# Side-chain changes in a minibinder against an anti-sigma factor antagonist

The starting design was an 81-residue helical minibinder that rested mainly through helices 3 and 4 on its target, an anti-sigma factor antagonist from Catellatospora (possibly a single domain of it). All structures, and every judgment of whether binding rose, fell or held, were computed rather than measured.

Target sequence: MSDSLAQVIVAEDRGRPVLRINGEVDMSNVDEVDEQLRSAAADTPSVLLDLTELGFLDSQGLRMIQRLADDNREKGKAMVVIAPESSVVGSLLALTGMDKTVDVRQALPD

Starting binder sequence: SREERERRNRDPALAERVRQEAQRVLRAAEAKLRASGLPEGIVRGGMEYLRKEKKIIESAPRVLKLAYALDAFRMILKRLQ

The predicted pose of the binder on its target:
Amino acid sequence: MSDSLAQVIVAEDRGRPVLRINGEVDMSNVDEVDEQLRSAAADTPSVLLDLTELGFLDSQGLRMIQRLADDNREKGKAMVVIAPESSVVGSLLALTGMDKTVDVRQALPD
Amino acid sequence: SREERERRNRDPALAERVRQEAQRVLRAAEAKLRASGLPEGIVRGGMEYLRKEKKIIESAPRVLKLAYALDAFRMILKRLQ
């Protein structure tokens, strides 16, 4: 039930792995999403996390993203979050100031 | 300690106090966001976030979930100064 609210997809952009989350993330599925993201990123040289199609992210999802960013920073591993400002998630990241501590961009970088 | 944190997390009286504070800060954040003058897309996205989180905290039984929500609301309110 809760796992059907979000889908973590490993996609590719110009030979680079991209982790996409579709659906909604809240307390009912945040731990599973976190585990799937960390598993999918384990062998990648960097983390490209695409939230463009993510419709909702609650306070625990925010904490999940910040924690993932902090952990990758401690390892010296780059992480970029894609979340357009016009989206629900992108406006939330801007409103909480998370875009000042996490590398958030409007589109996949070249 | 972990046992103390788990006991506090399940404490219904503490949860109710944190819920009431979270609801109060949420209302302030809503009012400030509406009056903010920020781009319409940002206001709409923020209001949708606040609307959904409001429903979640109405029945959330655990202190930790409520505290995380309260923290997010405080960050939004502070940003909207």
């Amino acid at each position: 039930m809760s796992d059907s609210l979000a889908q973590v997809i490993v996609a590719e952009d110009r030979g680079r792995p991209v982790l996409r989350i579709n659906g909604e993330v809240d307390m009912s599925n945040v731990d599973e999403v976190d585990e799937q993201l960390r598993s999918a990123a384990a062998d990648t040289p960097s983390v490209l996390l695409d939230l463009t199609e993510l419709g909702f992210l609650d306070s625990q999802g925010l904490r999940m993203i910040q924690r993932l960013a902090d952990d990758n920073r401690e390892k010296g591993k780059a992480m970029v979050v894609i979340a357009p400002e016009s989206s629900v998630v992108g406006s939330l990241l801007a409103l909480t100031g998370m875009d000042k501590t996490v590398d958030v961009r409007q589109a996949l970088p070249d | 300690s972990r046992e103390e944190r788990e006991r506090r997390n399940r404490d219904p009286a503490l949860a109710e106090r944190v819920r009431q504070e979270a609801q109060r800060v949420l209302r302030a954040a809503e009012a400030k966001l509406r009056a903010s003058g920020l781009p319409e897309g940002i206001v709409r996205g923020g209001m949708e976030y606040l609307r959904k989180e409001k429903k979640i905290i109405e029945s959330a039984p655990r202190v930790l979930k409520l505290a995380y929500a309260l923290d997010a609301f405080r960050m939004i309110l502070k940003r909207l100064q």

At one end of the interface, binder residues L33, I42, I76 and R79 surrounded target L95, with M75 against target T96. Binder E48 lay on target V88, Y49 on target F56, D58 and L92, and Y68 on target Q60 and R63. Binder K52 and K65 formed salt bridges with target E24 and D58, respectively.

All mutations were in the binder. Each variant was made from and compared with the running best, initially the starting design.

## L38V+I42M

Under L38V+I42M, predicted affinity fell sharply. Binder L38, in a loop, had grazed target L95, while I42 in helix 3 had packed against target S91 and L95. The variant could not be placed reliably on the target, so neither the shorter valine nor the flexible methionine could be singled out.

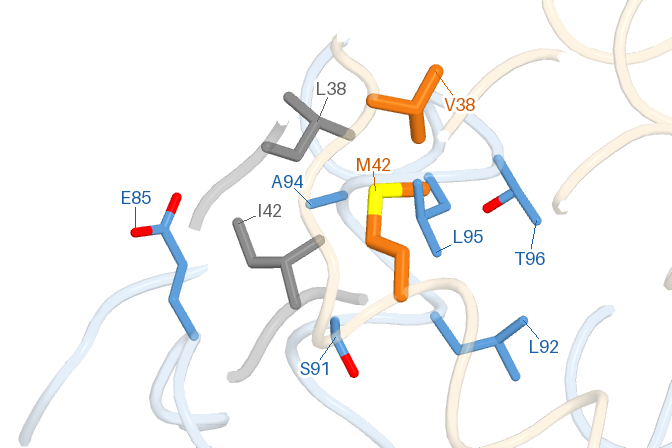
L38V+I42M overlaid on the earlier pose near target S91 and L95, with old side chains gray, new ones orange and target residues blue. These views use one predicted model apiece and draw its polar contacts as dashes; a bond that most other predictions lack is treated as absent in the text.

## K52H+Y68Q

The K52H+Y68Q variant was predicted to bind much worse, and its position on the target was uncertain. Histidine, short and mostly neutral, would poorly replace the lysine that paired with target E24. Glutamine lacks the ring that had covered target Q60 and R63. Either change could have contributed.

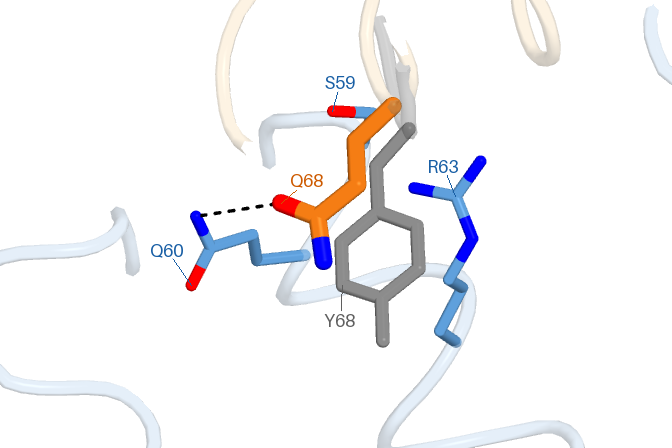
Y68Q with target S59, Q60 and R63.

## L33K+A69I

Against the running best, L33K+A69I lost heavily on predicted affinity. No dependable binding arrangement emerged. Lysine put a charge where L33 in helix 2 had met the nonpolar target L95, and isoleucine added bulk in helix 4 where A69 had brushed target S59.

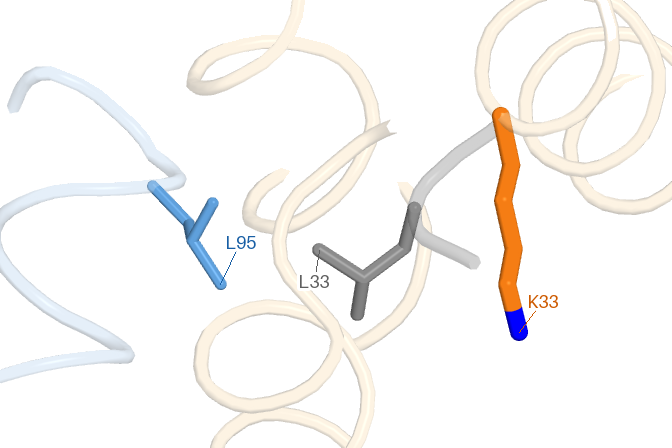
L33K overlaid on the earlier pose beside target L95.

## I76F+L80N

With I76F+L80N, computed affinity dropped steeply. In helix 4, binder I76 had packed against target L95 and T96, and L80 had lightly touched L95. Pairing a larger ring with a polar amide may have disturbed this nonpolar cluster, but the modelled complex was too uncertain to tell.

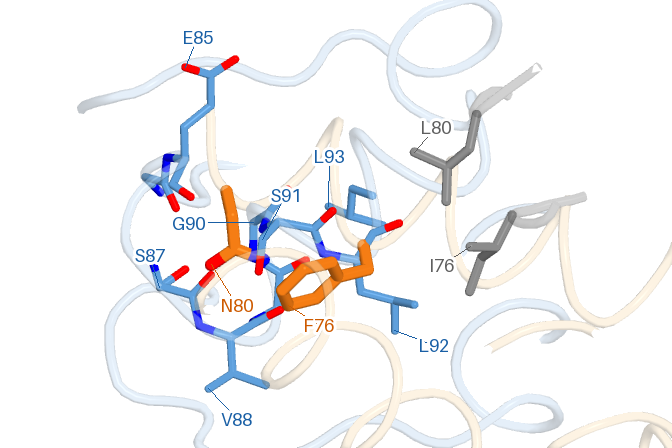
I76F+L80N overlaid on the earlier pose, with target residues including V88, S91 and L92.

## I42L+R79N

The I42L+R79N variant was predicted to bind better and became the running best. Leucine kept the packing of binder I42 against target S91 and L95. Binder R79 had hydrogen-bonded to the backbone of target A94 but lay near the similarly charged target K100. Asparagine kept that bond, added others to K100 and the L95 backbone, and reached target T96. Replacing repulsion with hydrogen bonding plausibly helped, although neither mutation was tested alone.

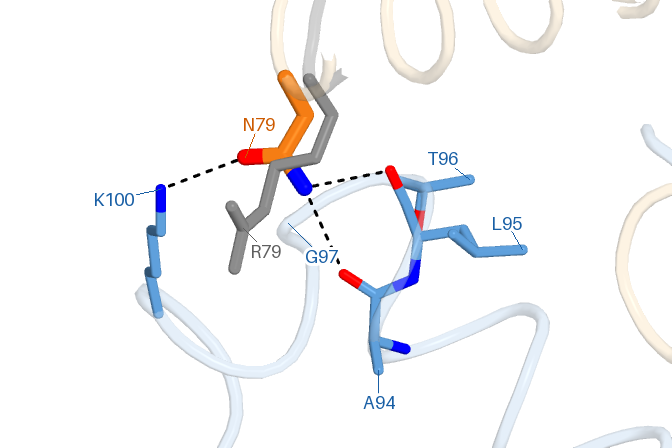
R79N with target A94, L95, T96 and K100.

## I76F

Against the running best, I76F alone lost by a wide margin on predicted affinity. Phenylalanine still met target L95 but gave up the contact with target T96, suggesting that a rigid ring fitted this space less well than isoleucine.

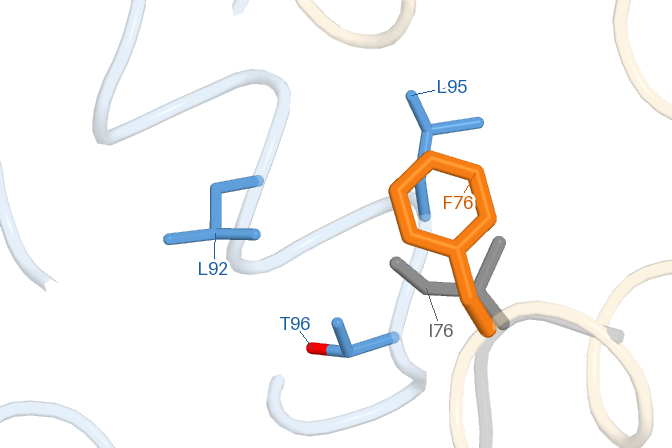
I76F with target L92, L95 and T96.

## K52Q+E53R

Under K52Q+E53R, predicted affinity held about steady, and the running best was retained. In helix 3, glutamine largely gave up the packing of binder K52 on target F56, while R53 moved onto that ring. Binder Y49 also gained contacts with target V88 and the L57 backbone, so gains and losses may have cancelled.

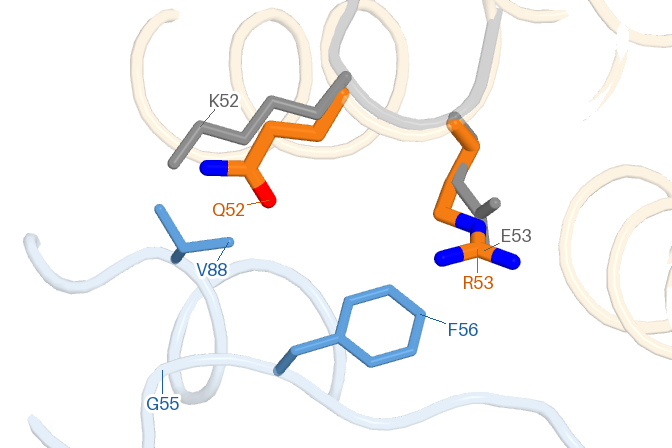
K52Q+E53R with target G55, F56 and V88, the old binder overlaid on the new pose.

## E30I

The E30I variant was predicted to bind better and was carried forward. Neither residue at this helix 2 position made steady contact with the target, so contacts did not explain the gain. An effect on the binder's own packing was possible.

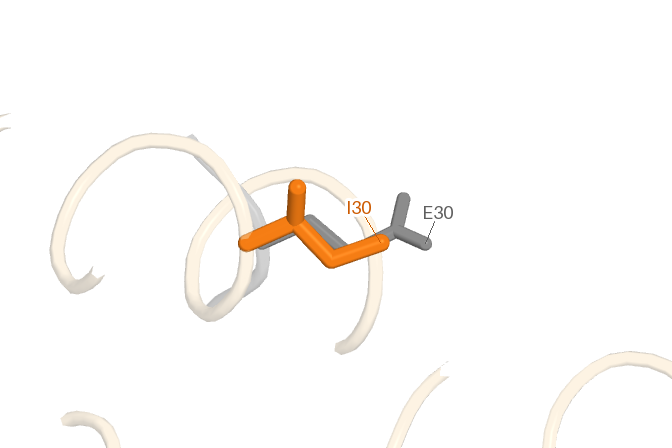
E30I, with no target residue close enough to be drawn.

## K52F+A69S

Against the running best, K52F+A69S lost on predicted affinity. Phenylalanine preserved packing on target F56 but could not form the salt bridge with target E24, and serine lost alanine's faint contact with target S59. The missing charge may have mattered, but the earlier K52Q+E53R tie showed that lysine was not always required.

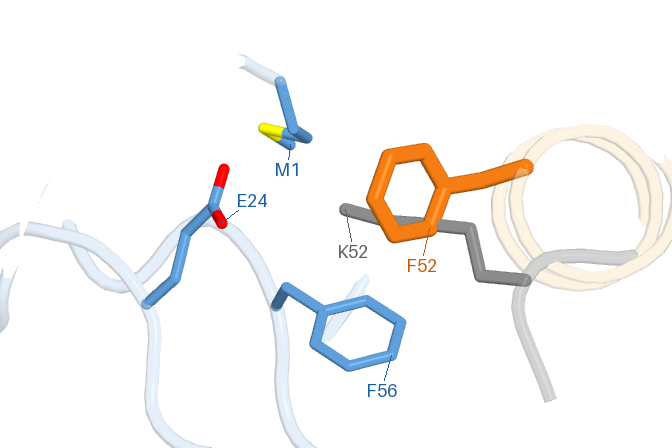
K52F with target M1, E24 and F56.

## L42Y

Under L42Y, modelled affinity fell sharply. Tyrosine kept leucine's contacts with target E85, S91 and L95 and added A94, yet binder L33 and I76 both lost their packing on L95. The larger ring apparently gained its contact at its neighbours' expense.

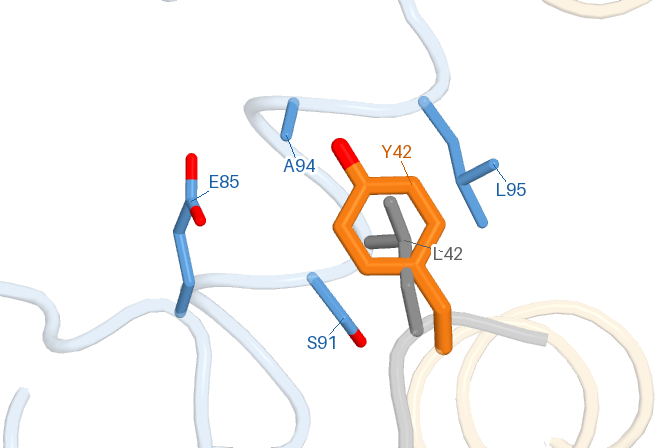
L42Y with target E85, S91, A94 and L95.

## G46Y+K65F

The G46Y+K65F variant was expected to bind far more weakly and had no well-defined placement. Tyrosine added a large ring where binder G46 in helix 3 lay close to target S91 and L95. Phenylalanine in helix 4 could supply neither the salt bridge of K65 to target D58 nor its hydrogen bond to target S59. Crowding and lost polar contacts were both plausible causes.

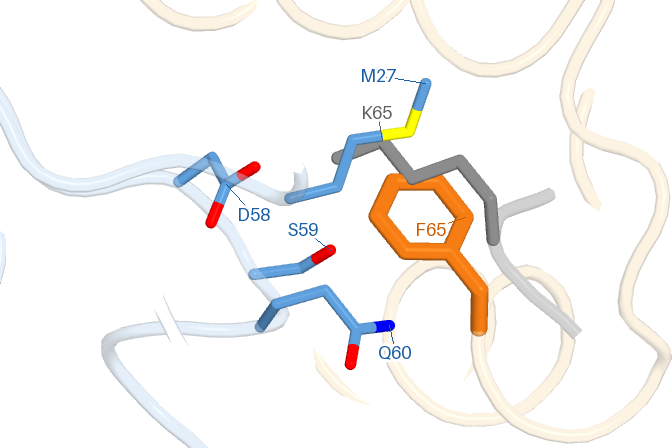
K65F with target M27, D58, S59 and Q60.

## E48Y+E53R

Against the running best, E48Y+E53R lost heavily on predicted affinity. Tyrosine abandoned the contact of binder E48 with target V88. Arginine removed a like-charge pairing with target D58 and packed on target F56, but gave up hydrogen bonds to target S59. Binder K52 and K65 also came away from target F56 and M27, respectively. E53R had appeared in an earlier tie, which cast some suspicion on E48Y without isolating it.

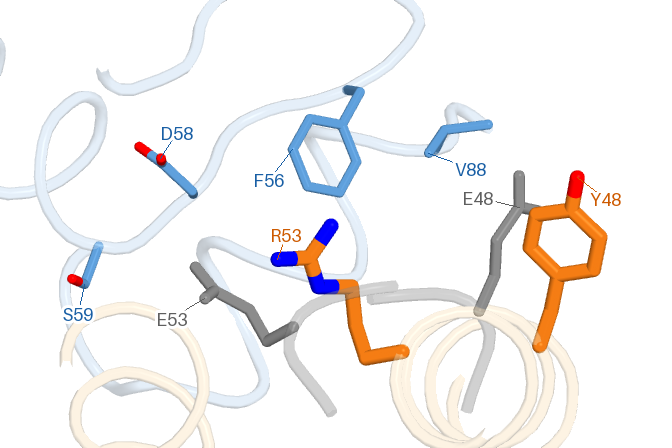
E48Y+E53R with target F56, D58, S59 and V88.

## L80W

Under L80W, predicted affinity went down steeply. Tryptophan packed against target L95, which leucine had only skimmed. The contacts offered no explanation for the loss, and closer packing alone was evidently not enough.

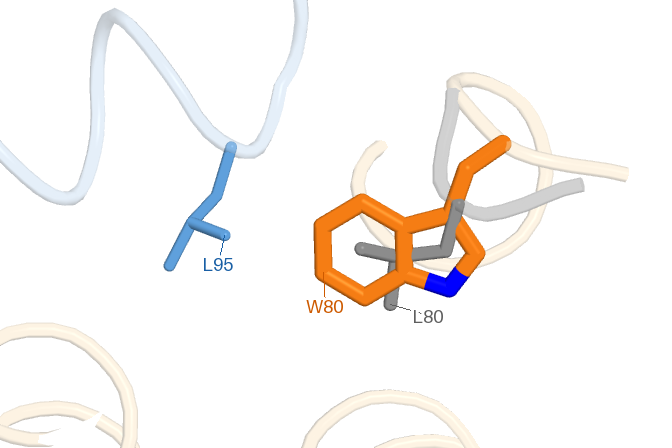
L80W beside target L95.

## L33Y

The L33Y variant was predicted to bind much worse. Tyrosine still packed on target L95, and binder N79 gained a contact with target G97, so no lost contact accounted for the result. A bulkier, more polar side chain may have suited the cluster around L95 less well.

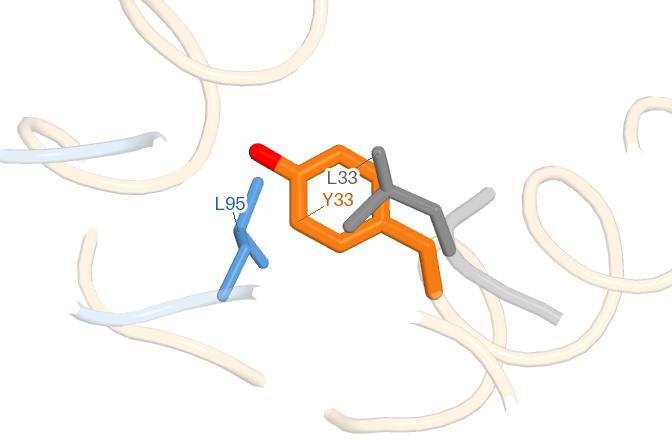
L33Y beside target L95.

## Y68K

Against the running best, Y68K lost by a wide margin on computed affinity. Lysine stayed against target R63 but no longer covered target Q60. As with glutamine earlier, the missing aromatic surface was a likely cause, perhaps compounded here by a positive charge beside R63.

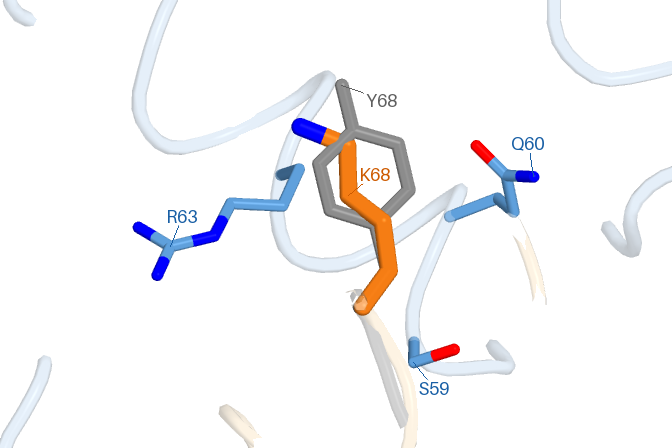
Y68K with target S59, Q60 and R63.

## D71E+A72V

Under D71E+A72V, predicted affinity went up, and the variant became the running best. Binder D71 in helix 4 had made no steady target contact, whereas the longer glutamate formed a salt bridge with target R63 and a hydrogen bond to target S59. Valine packed against S59, which alanine had only brushed. Binder Y49 also gained a hydrogen bond to the target L57 backbone, and binder I56 met target F56. Longer reach and snugger packing may both have contributed.

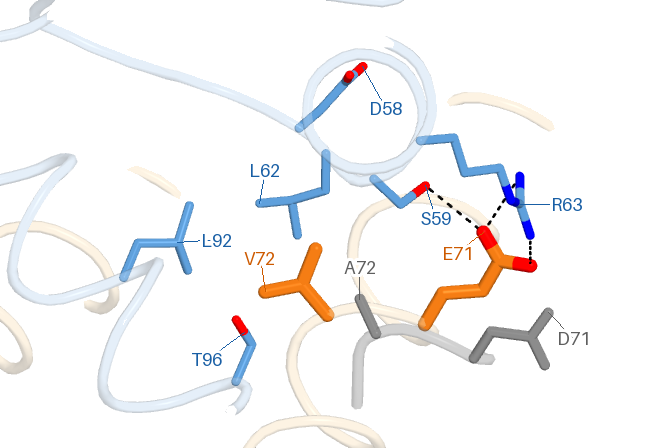
D71E+A72V with target S59, L62, R63 and T96.

## G45A

The G45A variant was predicted to bind far worse. Binder G45 and G46 both lost their backbone hydrogen bonds to target S91, while binder L33 and L42 lost contact with target L95 and A94, respectively. Even a methyl group seemed enough to prevent the close approach of helix 3.

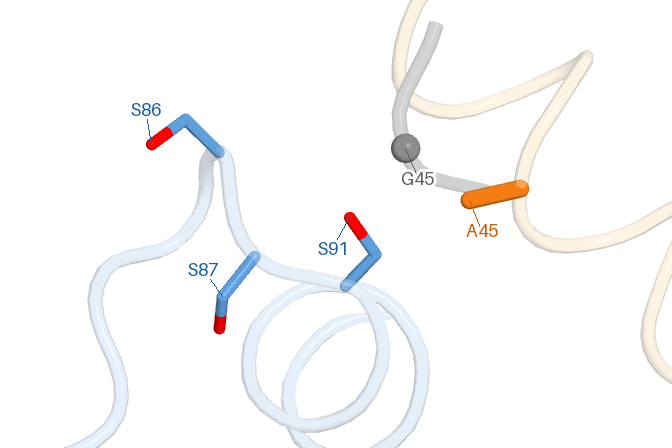
G45A with target S86, S87 and S91.

## K65R+A69N

Against the running best, K65R+A69N lost heavily on predicted affinity. Binder K65, by then paired with target D26 and packed on target M27, gave way to an arginine that only grazed target F56 and D58. N69 made no steady contact, and binder I56 and L64 came off target F56 and M27, respectively. Keeping the positive charge did not preserve the interface, although asparagine may have shared responsibility.

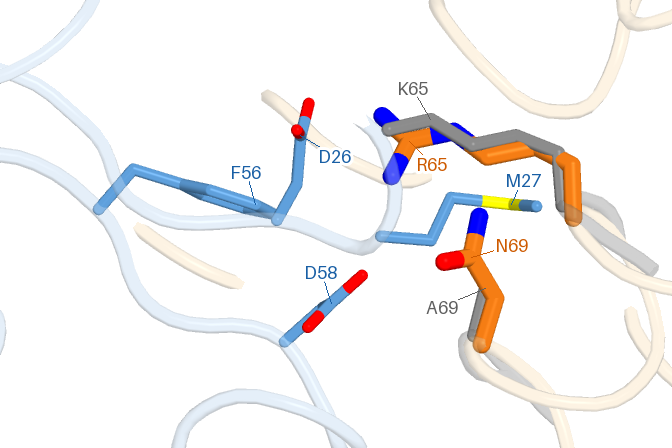
K65R+A69N with target D26, M27, F56 and D58.

## G45A+A69N

Under G45A+A69N, predicted affinity fell sharply. The backbone hydrogen bonds from binder positions 45 and 46 to target S91 again disappeared, and binder E48 and Y49 lost target V88. N69 made only glancing contact with target F56 and D58. G45A had sufficed for a large loss, so the effect of A69N remained unclear.

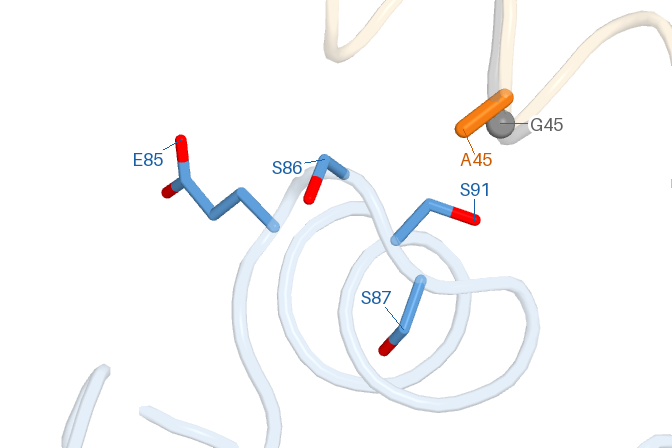
G45A with target E85, S86, S87 and S91.

## The final design and the target's preferences

The best design overall carried E30I+I42L+D71E+A72V+R79N. It was predicted to bind far better than the starting design, with a confidently modelled interface.

Final binder sequence: SREERERRNRDPALAERVRQEAQRVLRAAIAKLRASGLPEGLVRGGMEYLRKEKKIIESAPRVLKLAYALEVFRMILKNLQ

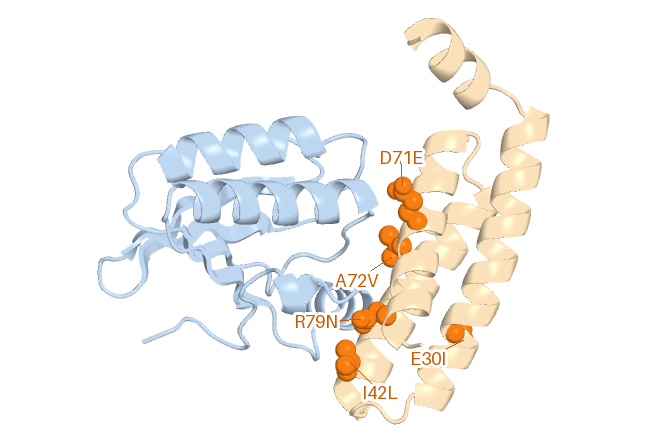
The final complex, with the target pale blue, the binder pale orange and side chains that differ from the start as orange spheres.

Around target L95, the predictions favored medium-sized aliphatic side chains at binder positions 33, 42, 76 and 80, and disfavored an aromatic replacement at each. Beside target S91, they favored glycine at binder position 45, which together with G46 let the backbone form hydrogen bonds. Isoleucine was preferred to glutamate at position 30, away from the interface.

At the polar edges, the favored design placed neutral N79 against target K100 and the adjacent backbone, acidic E71 against target R63, and compact V72 against target S59, although these mutations arrived in pairs. It kept aromatic Y68 over target Q60 and M27, and K52 and K65 opposite target E24 and D26. Binder Y49, never varied, spanned target F56, V88 and L92. Overall, the predictions favored close-fitting side chains and complementary charges, and argued against bulk near target S91 and L95 or a positive charge beside target R63.